The target is a DUF465 domain-containing protein from a Gammaproteobacteria bacterium: MSKAKPDPIHHRIRHLVSRFPDREEIIRKLHVTNVNFEALCDRYHQVSEEIEGLHRQGGAAVEDIDALKHRRAALEEELMGMMSAGTRI

The starting nanobody, numbered sequentially along its chain, is: QVQLVESGGGLVQAGGSLRLSCAASGSISRILFMGWYRQAPGKQRELVAAIGSSGRLFYADSVKGRFTLSRDNAKNTVYLQMNSLKPEDTAVYYCNVEGYGNYWGQGTQVTVSS

Backbone model:
Amino acid sequence: MSKAKPDPIHHRIRHLVSRFPDREEIIRKLHVTNVNFEALCDRYHQVSEEIEGLHRQGGAAVEDIDALKHRRAALEEELMGMMSAGTRI
Amino acid sequence: QVQLVESGGGLVQAGGSLRLSCAASGSISRILFMGWYRQAPGKQRELVAAIGSSGRLFYADSVKGRFTLSRDNAKNTVYLQMNSLKPEDTAVYYCNVEGYGNYWGQGTQVTVSS
């Protein structure tokens, strides 16, 4: 649809949007309007990228991946709560 | 903004015990994750034990059954009871508190002699 303008937050939110594909509009809104959401979303992105990188390294990283997934779950729970609050007045 | 006060490290013989504590103070509006990482010389930092806002606990496989994490919510403090210590547990232990910011302690040395 839209041609070609750079979407500078697309990369930063891609993992969260992949996880919650029906929530992209509220994710984008909160990313620009809520500094705490932006910070947690960027950390979610960083942790997700690290997990992907360790998966490419193979089995030696299993415990590191498990630790990162535990942290990501905690971030995810808070982000879900913020998305729910942001959709209601 | 957030200040972490760590205590409890030191030198102990193998088989002994230590108790680490980490108290968080300052402008903490919400704590999502509190726990302990450690870093031994020449190794990457690893998560040892942590507790999330739901109360869910994580322990590294190498410490399960020997270390116990507990939290005092009224004081925003976590404790790491370390029993049956081994020389392999020798490391700098760092408190980590994650809320809307991500905060780290200065680290406390734990040295387990054989």

All structures and effects described here come from computational prediction, and none has been confirmed by experiment.

The first mutant is F33→Y/G99→S, in the binder's CDR1 and CDR3. The old residues have no contacts to assign, because the starting design has no reliable pose. The pair is predicted to boost binding greatly and becomes the incumbent. Y33 lies against target H70, R71 and A74 and hydrogen bonds to H70, while S99 makes no lasting contact. This points to the tyrosine, although a double mutant cannot settle the credit.

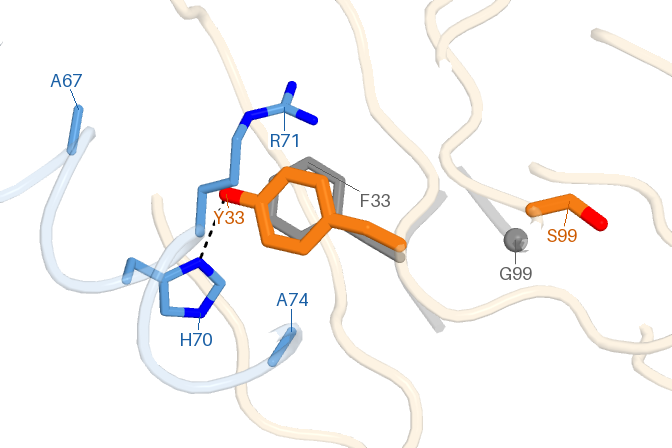
F33→Y/G99→S near target A67, H70, R71 and A74, with old side chains in gray, new ones in orange and target residues in blue. The close-ups each come from a single predicted structure, whose polar contacts are dashed; some don't hold up in repeat predictions, and the text doesn't count them.

Y33→K replaces that ring, which touches target H70, R71 and A74, with a flexible cation. The mutant is expected to be a weaker binder. It docks differently, with K33 against target V35 and hydrogen bonded to N36. A positive charge may sit poorly beside R71 in the original pose.

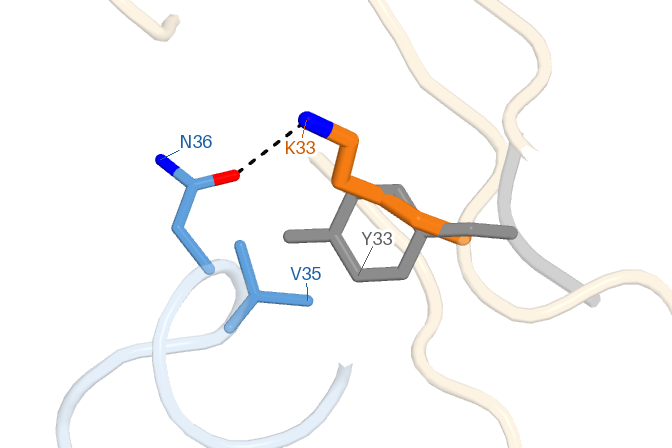
Y33→K with target V35 and N36, the old binder superimposed on the new pose.

Y33→F keeps the ring but removes the hydroxyl from the residue that bonds to target H70. The predicted effect is strongly negative, and no dependable pose remains. S99 is therefore not enough by itself. The hydroxyl evidently helps this ring, though that need not mean every side chain here requires a polar group.

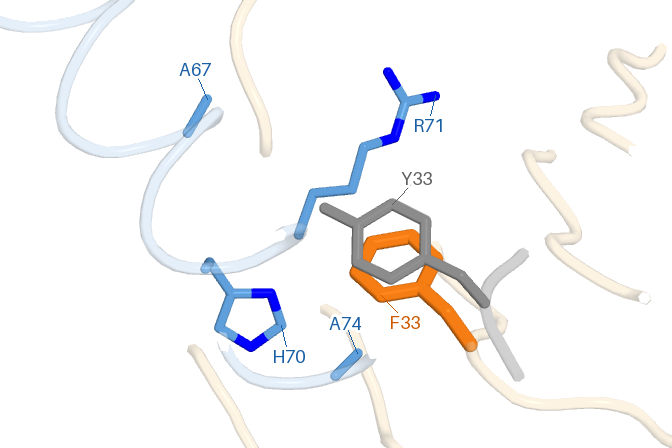
Y33→F beside target A67, H70, R71 and A74.

S54→F/N102→R alters a CDR2 serine that grazes target E77 and a CDR3 asparagine that rests on target R43. The mutant underperforms in silico. F54 meets E77, R102 presses against the like-charged target R71, and binder E46 comes close to target E63. The backbone of binder S99 and Y100 gains hydrogen bonds to R43, but Y33 loses its hold on H70 and A74, and binder Y37 loses its bond to R71. Charge repulsion is a plausible cause, but the two mutations cannot be separated.

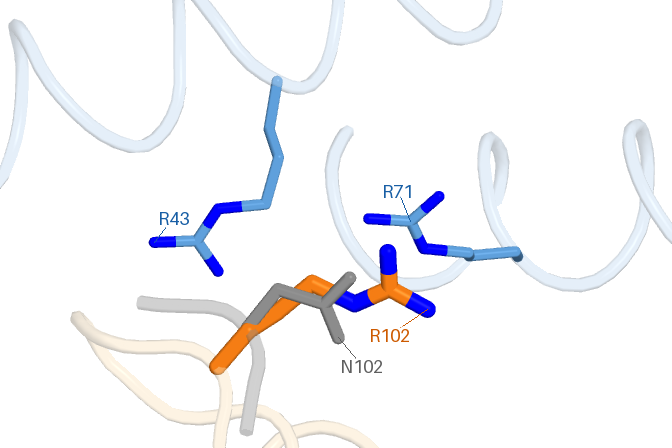
N102→R with target R43 and R71.

Y100→I changes a CDR3 tyrosine that lies against target N36, L40, E78 and M82 and hydrogen bonds to E78. It is predicted to diminish binding sharply, and the complex can no longer be placed with confidence. A short, branched side chain probably cannot span this patch, and it offers E78 no hydrogen bond.

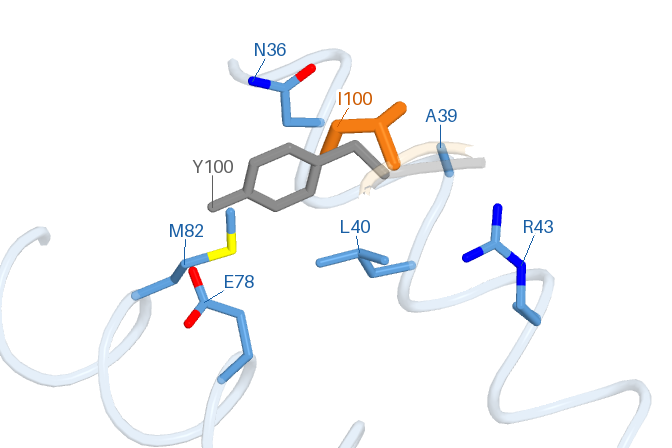
Y100→I among target N36, A39, L40, R43, E78 and M82.

E98→F replaces a CDR3 glutamate that forms salt bridges with target R43 and R71 and also touches L75. This mutant is expected to be a much weaker binder and has no reliable pose. A phenyl ring might suit the leucine, but it leaves the arginines without their counter-charge, which is the likely cost.

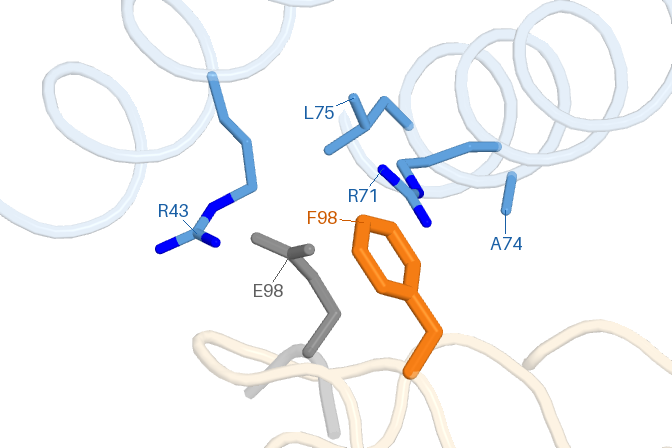
E98→F with target R43, R71, A74 and L75.

Y100→L puts a different aliphatic residue in place of the tyrosine that contacts target N36, L40, E78 and M82. It underperforms badly in silico, with no settled pose. Since leucine fares like isoleucine, branching close to the backbone is unlikely to be the issue, and hydrophobicity alone seems insufficient.

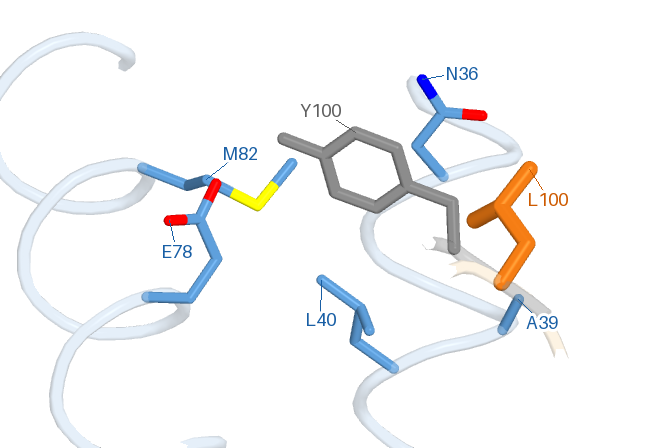
Y100→L near target N36, A39, L40, E78 and M82.

N102→A trims the binder asparagine that leans on target R43. The predicted effect is negative. A102 keeps no stable contact, which suggests that the asparagine's reach toward the arginine makes a useful contribution.

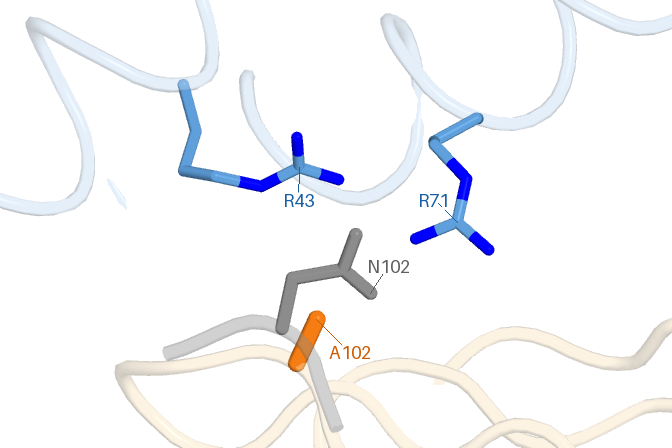
N102→A alongside target R43 and R71.

Y100→D swaps the ring that covers target L40 and M82, and bonds to E78, for a small acid. The mutation is predicted to diminish binding severely, and no credible pose emerges. Aspartate would leave the hydrophobic residues uncovered and bring a negative charge toward E78, so both size and charge probably count against it.

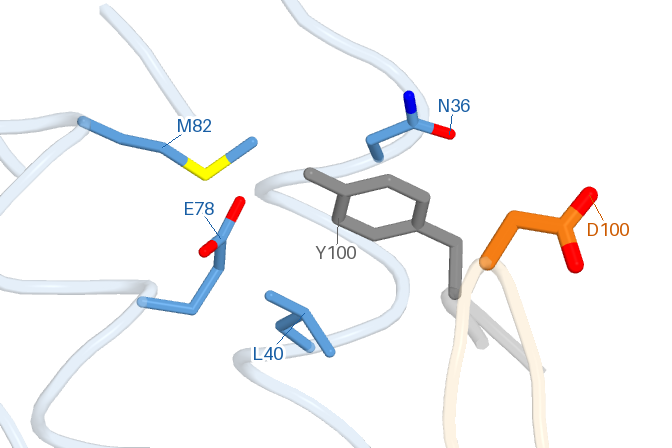
Y100→D superimposed on the earlier design's pose, with target N36, L40, E78 and M82.

E98→Y exchanges the glutamate paired with target R43 and R71 for an aromatic residue that can form hydrogen bonds. The predicted effect is strongly negative, and the pose becomes uncertain. As with phenylalanine, a bulky neutral ring appears to be no substitute for a carboxylate between these arginines.

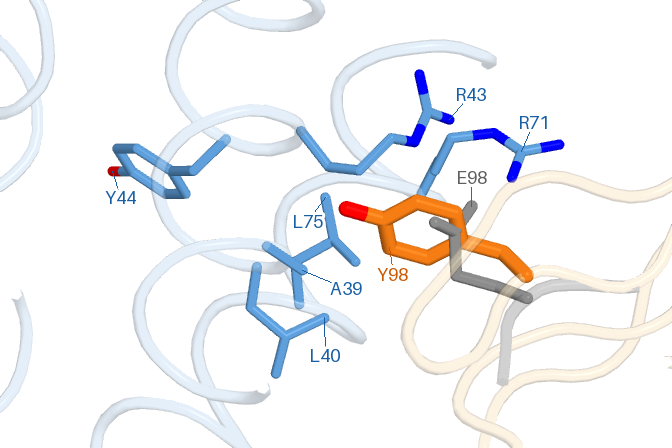
E98→Y overlaid on the earlier design's pose, with target A39, L40, R43, Y44, R71 and L75.

F58→V/Y100→N shrinks two aromatic residues. F58, in CDR2, lies along target D66, A67 and H70, while Y100 occupies the patch around target L40 and E78. The mutant is expected to be a far weaker binder and lacks a trustworthy pose. Given the other substitutions at position 100, losing the tyrosine could account for this, so the worth of F58 remains open.

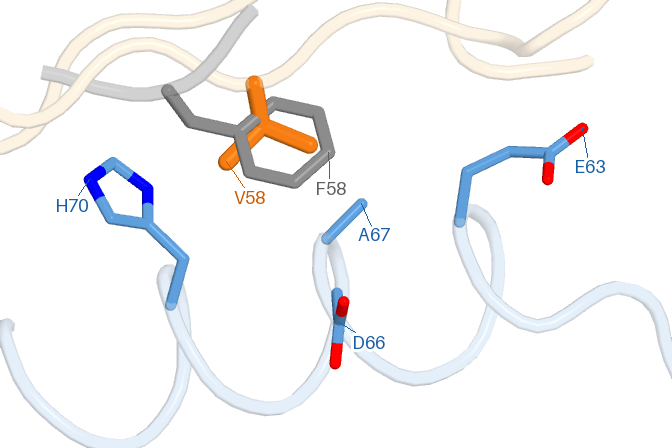
F58→V with target E63, D66, A67 and H70.

L32→A/Y100→F shortens a CDR1 leucine that touches target L40 and E78, and takes the hydroxyl from the tyrosine that bonds to E78. The pair underperforms by a wide margin in silico, with no reliable pose. Both mutations take something from the same patch, and either could be responsible. This mutant does not establish whether phenylalanine alone would serve at position 100.

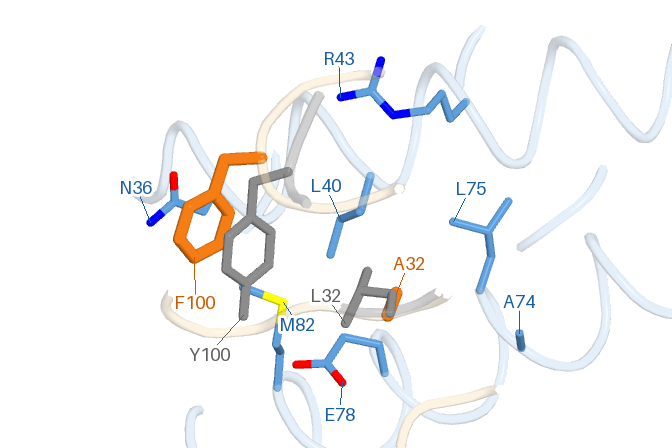
L32→A/Y100→F among target N36, L40, R43, A74, L75, E78 and M82.

L32→G removes the side chain that meets target L40 and E78, this time leaving Y100 intact. It is predicted to diminish binding greatly, and the docking is no longer well defined. The leucine probably supplies needed hydrophobic contact beside Y100, although glycine may also loosen CDR1.

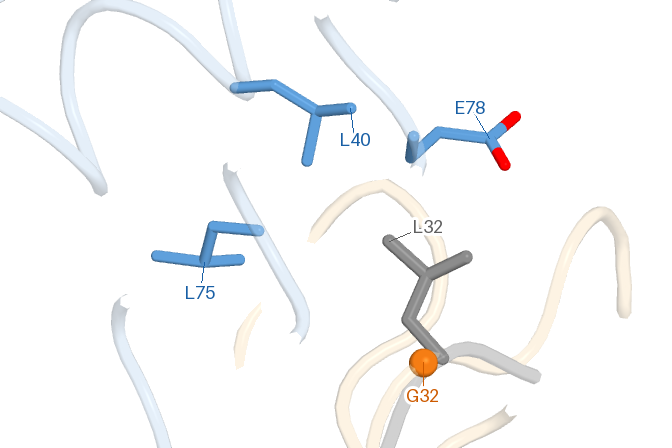
L32→G placed on the earlier design's pose, with target L40, L75 and E78.

S54→G removes the CDR2 side chain that only brushes target E77. The mutant outperforms the incumbent in silico and takes its place, carrying Y33, G54 and S99. G54 has no persistent contact with the target, so the contacts do not explain the gain. Glycine may let the CDR2 turn adopt a more comfortable conformation.

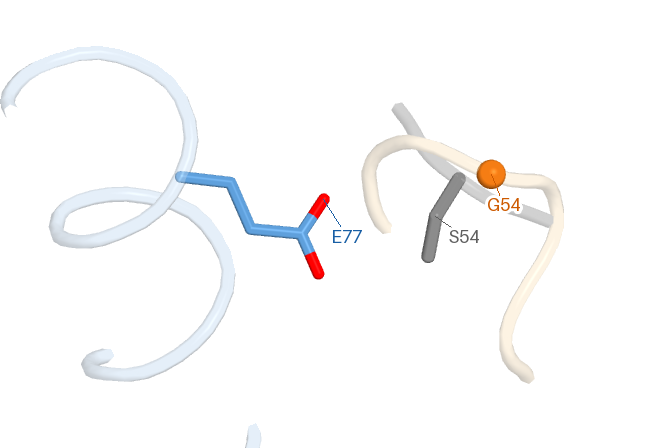
S54→G near target E77.

Y33→L puts an aliphatic side chain where the tyrosine touches target H70, R71 and A74 and bonds to H70. The predicted effect is neutral, and the incumbent stays. L33 retains R71 and A74, binder R56 now lies against H70, and the backbone of S99 and Y100 bonds to target R43. Hydrogen bonds from binder Y37 and N96 to R71, and from binder S53 to target E77, disappear. These shifts may offset one another. A bond from position 33 to H70 is thus dispensable, and its absence cannot fully explain the phenylalanine result.

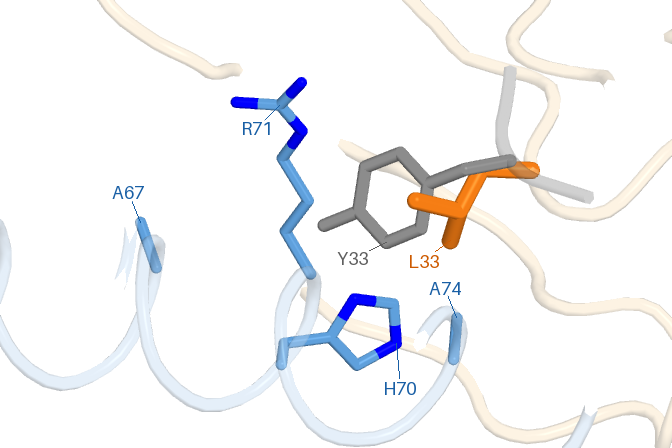
Y33→L beside target A67, H70, R71 and A74.

Y33→H offers a smaller, polar ring to the same target residues, H70, R71 and A74. This mutant is expected to be a stronger binder and becomes the incumbent, with G54 and S99 retained. H33 keeps those contacts, including the hydrogen bond to H70. Binder E98 settles against target R43 and the backbone of S99 and Y100 bonds to it, while Y37 and N96 release R71. Leucine produces much the same rearrangement without a gain, so histidine's advantage may lie in combining compact size with the bond to H70.

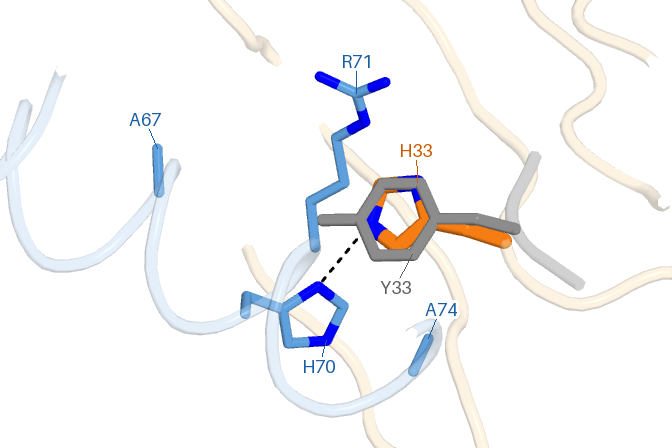
Y33→H with target A67, H70, R71 and A74.

H33→F replaces the imidazole that bonds to target H70 and touches R71 and A74 with a nonpolar ring. The predicted effect is strongly negative, and the pose is again unreliable, as in every design with F33. A rigid ring may need a polar partner to sit here, whereas leucine can adjust, but the contacts do not settle the question.

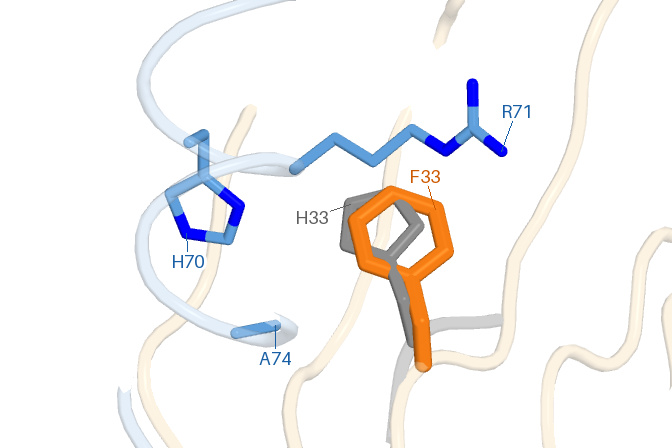
H33→F near target H70, R71 and A74.

R56→Y changes a CDR2 arginine that forms a salt bridge with target E77 and a backbone hydrogen bond with H70. It is predicted to diminish binding substantially. Y56 lies on target A67 and H70 instead, H33 loses its bond to H70, and binder L32 comes away from target L40 and E78. The salt bridge probably helps hold the binder in register, since its removal is accompanied by losses in CDR1 as well.

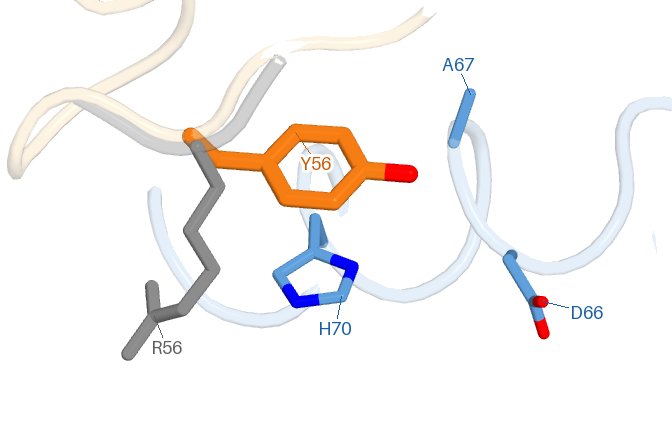
R56→Y with target D66, A67 and H70, the old binder superimposed on the new pose.

S99→G restores the starting residue at a CDR3 position that bonds to target R43 through its backbone. Predicted binding is essentially unchanged, and the incumbent keeps S99. G99 makes the same backbone bond, so the serine side chain appears to add little. This supports position 33 as the main source of the first mutant's gain.

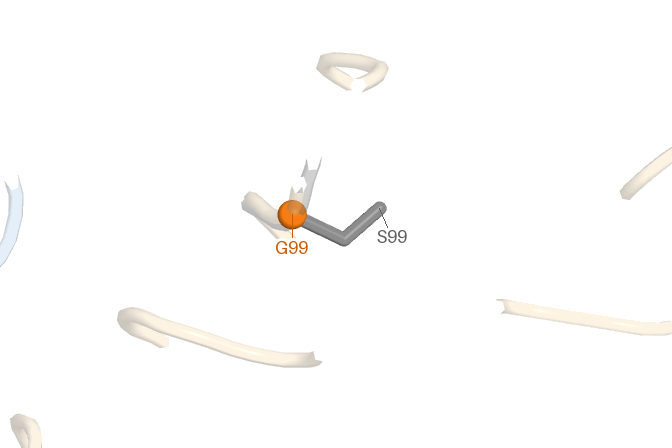
S99→G, with no target residue close enough to be drawn.

The best design overall carries F33→H/S54→G/G99→S. It has a confidently modelled interface and is expected to be a much stronger binder than the starting nanobody: QVQLVESGGGLVQAGGSLRLSCAASGSISRILHMGWYRQAPGKQRELVAAIGSGGRLFYADSVKGRFTLSRDNAKNTVYLQMNSLKPEDTAVYYCNVESYGNYWGQGTQVTVSS

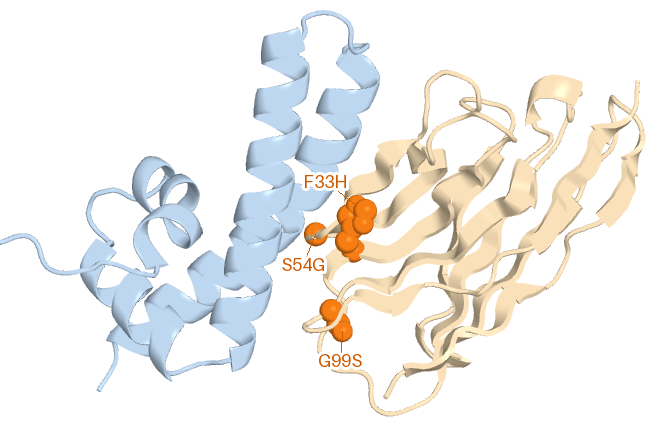
The final complex, with the target in pale blue, the binder in pale orange and side chains that differ from the start as orange spheres.

On this helical face of the target, the predictions favor matched charges next to well-fitted side chains. Target R43 and R71 call for an acid, supplied by binder E98, with N102 and the CDR3 backbone also engaging R43. The patch around target L40, E78 and M82 favors tyrosine at binder position 100, supported by leucine at 32. Target E77 favors the positive charge of binder R56. At position 33, facing target H70, R71 and A74, histidine does best, with tyrosine and leucine behind it. Glycine is preferred at 54, and either serine or glycine serves at 99.

Other modelled contacts have not been tested in isolation: binder R30 with target E78, L47 with A67, S53 with A74 and E77, and F58 with D66, A67 and H70. The same holds for binder D61, which makes a backbone bond with target E63 but also places like charges close together.

The predictions argue against phenylalanine or lysine at binder position 33, aromatic residues at 98, and aliphatic or acidic residues at 100. They also disfavor stripping the side chain from L32 or N102 and trading R56 for tyrosine. An added positive charge near target R71 is suspect too, although that evidence is less direct.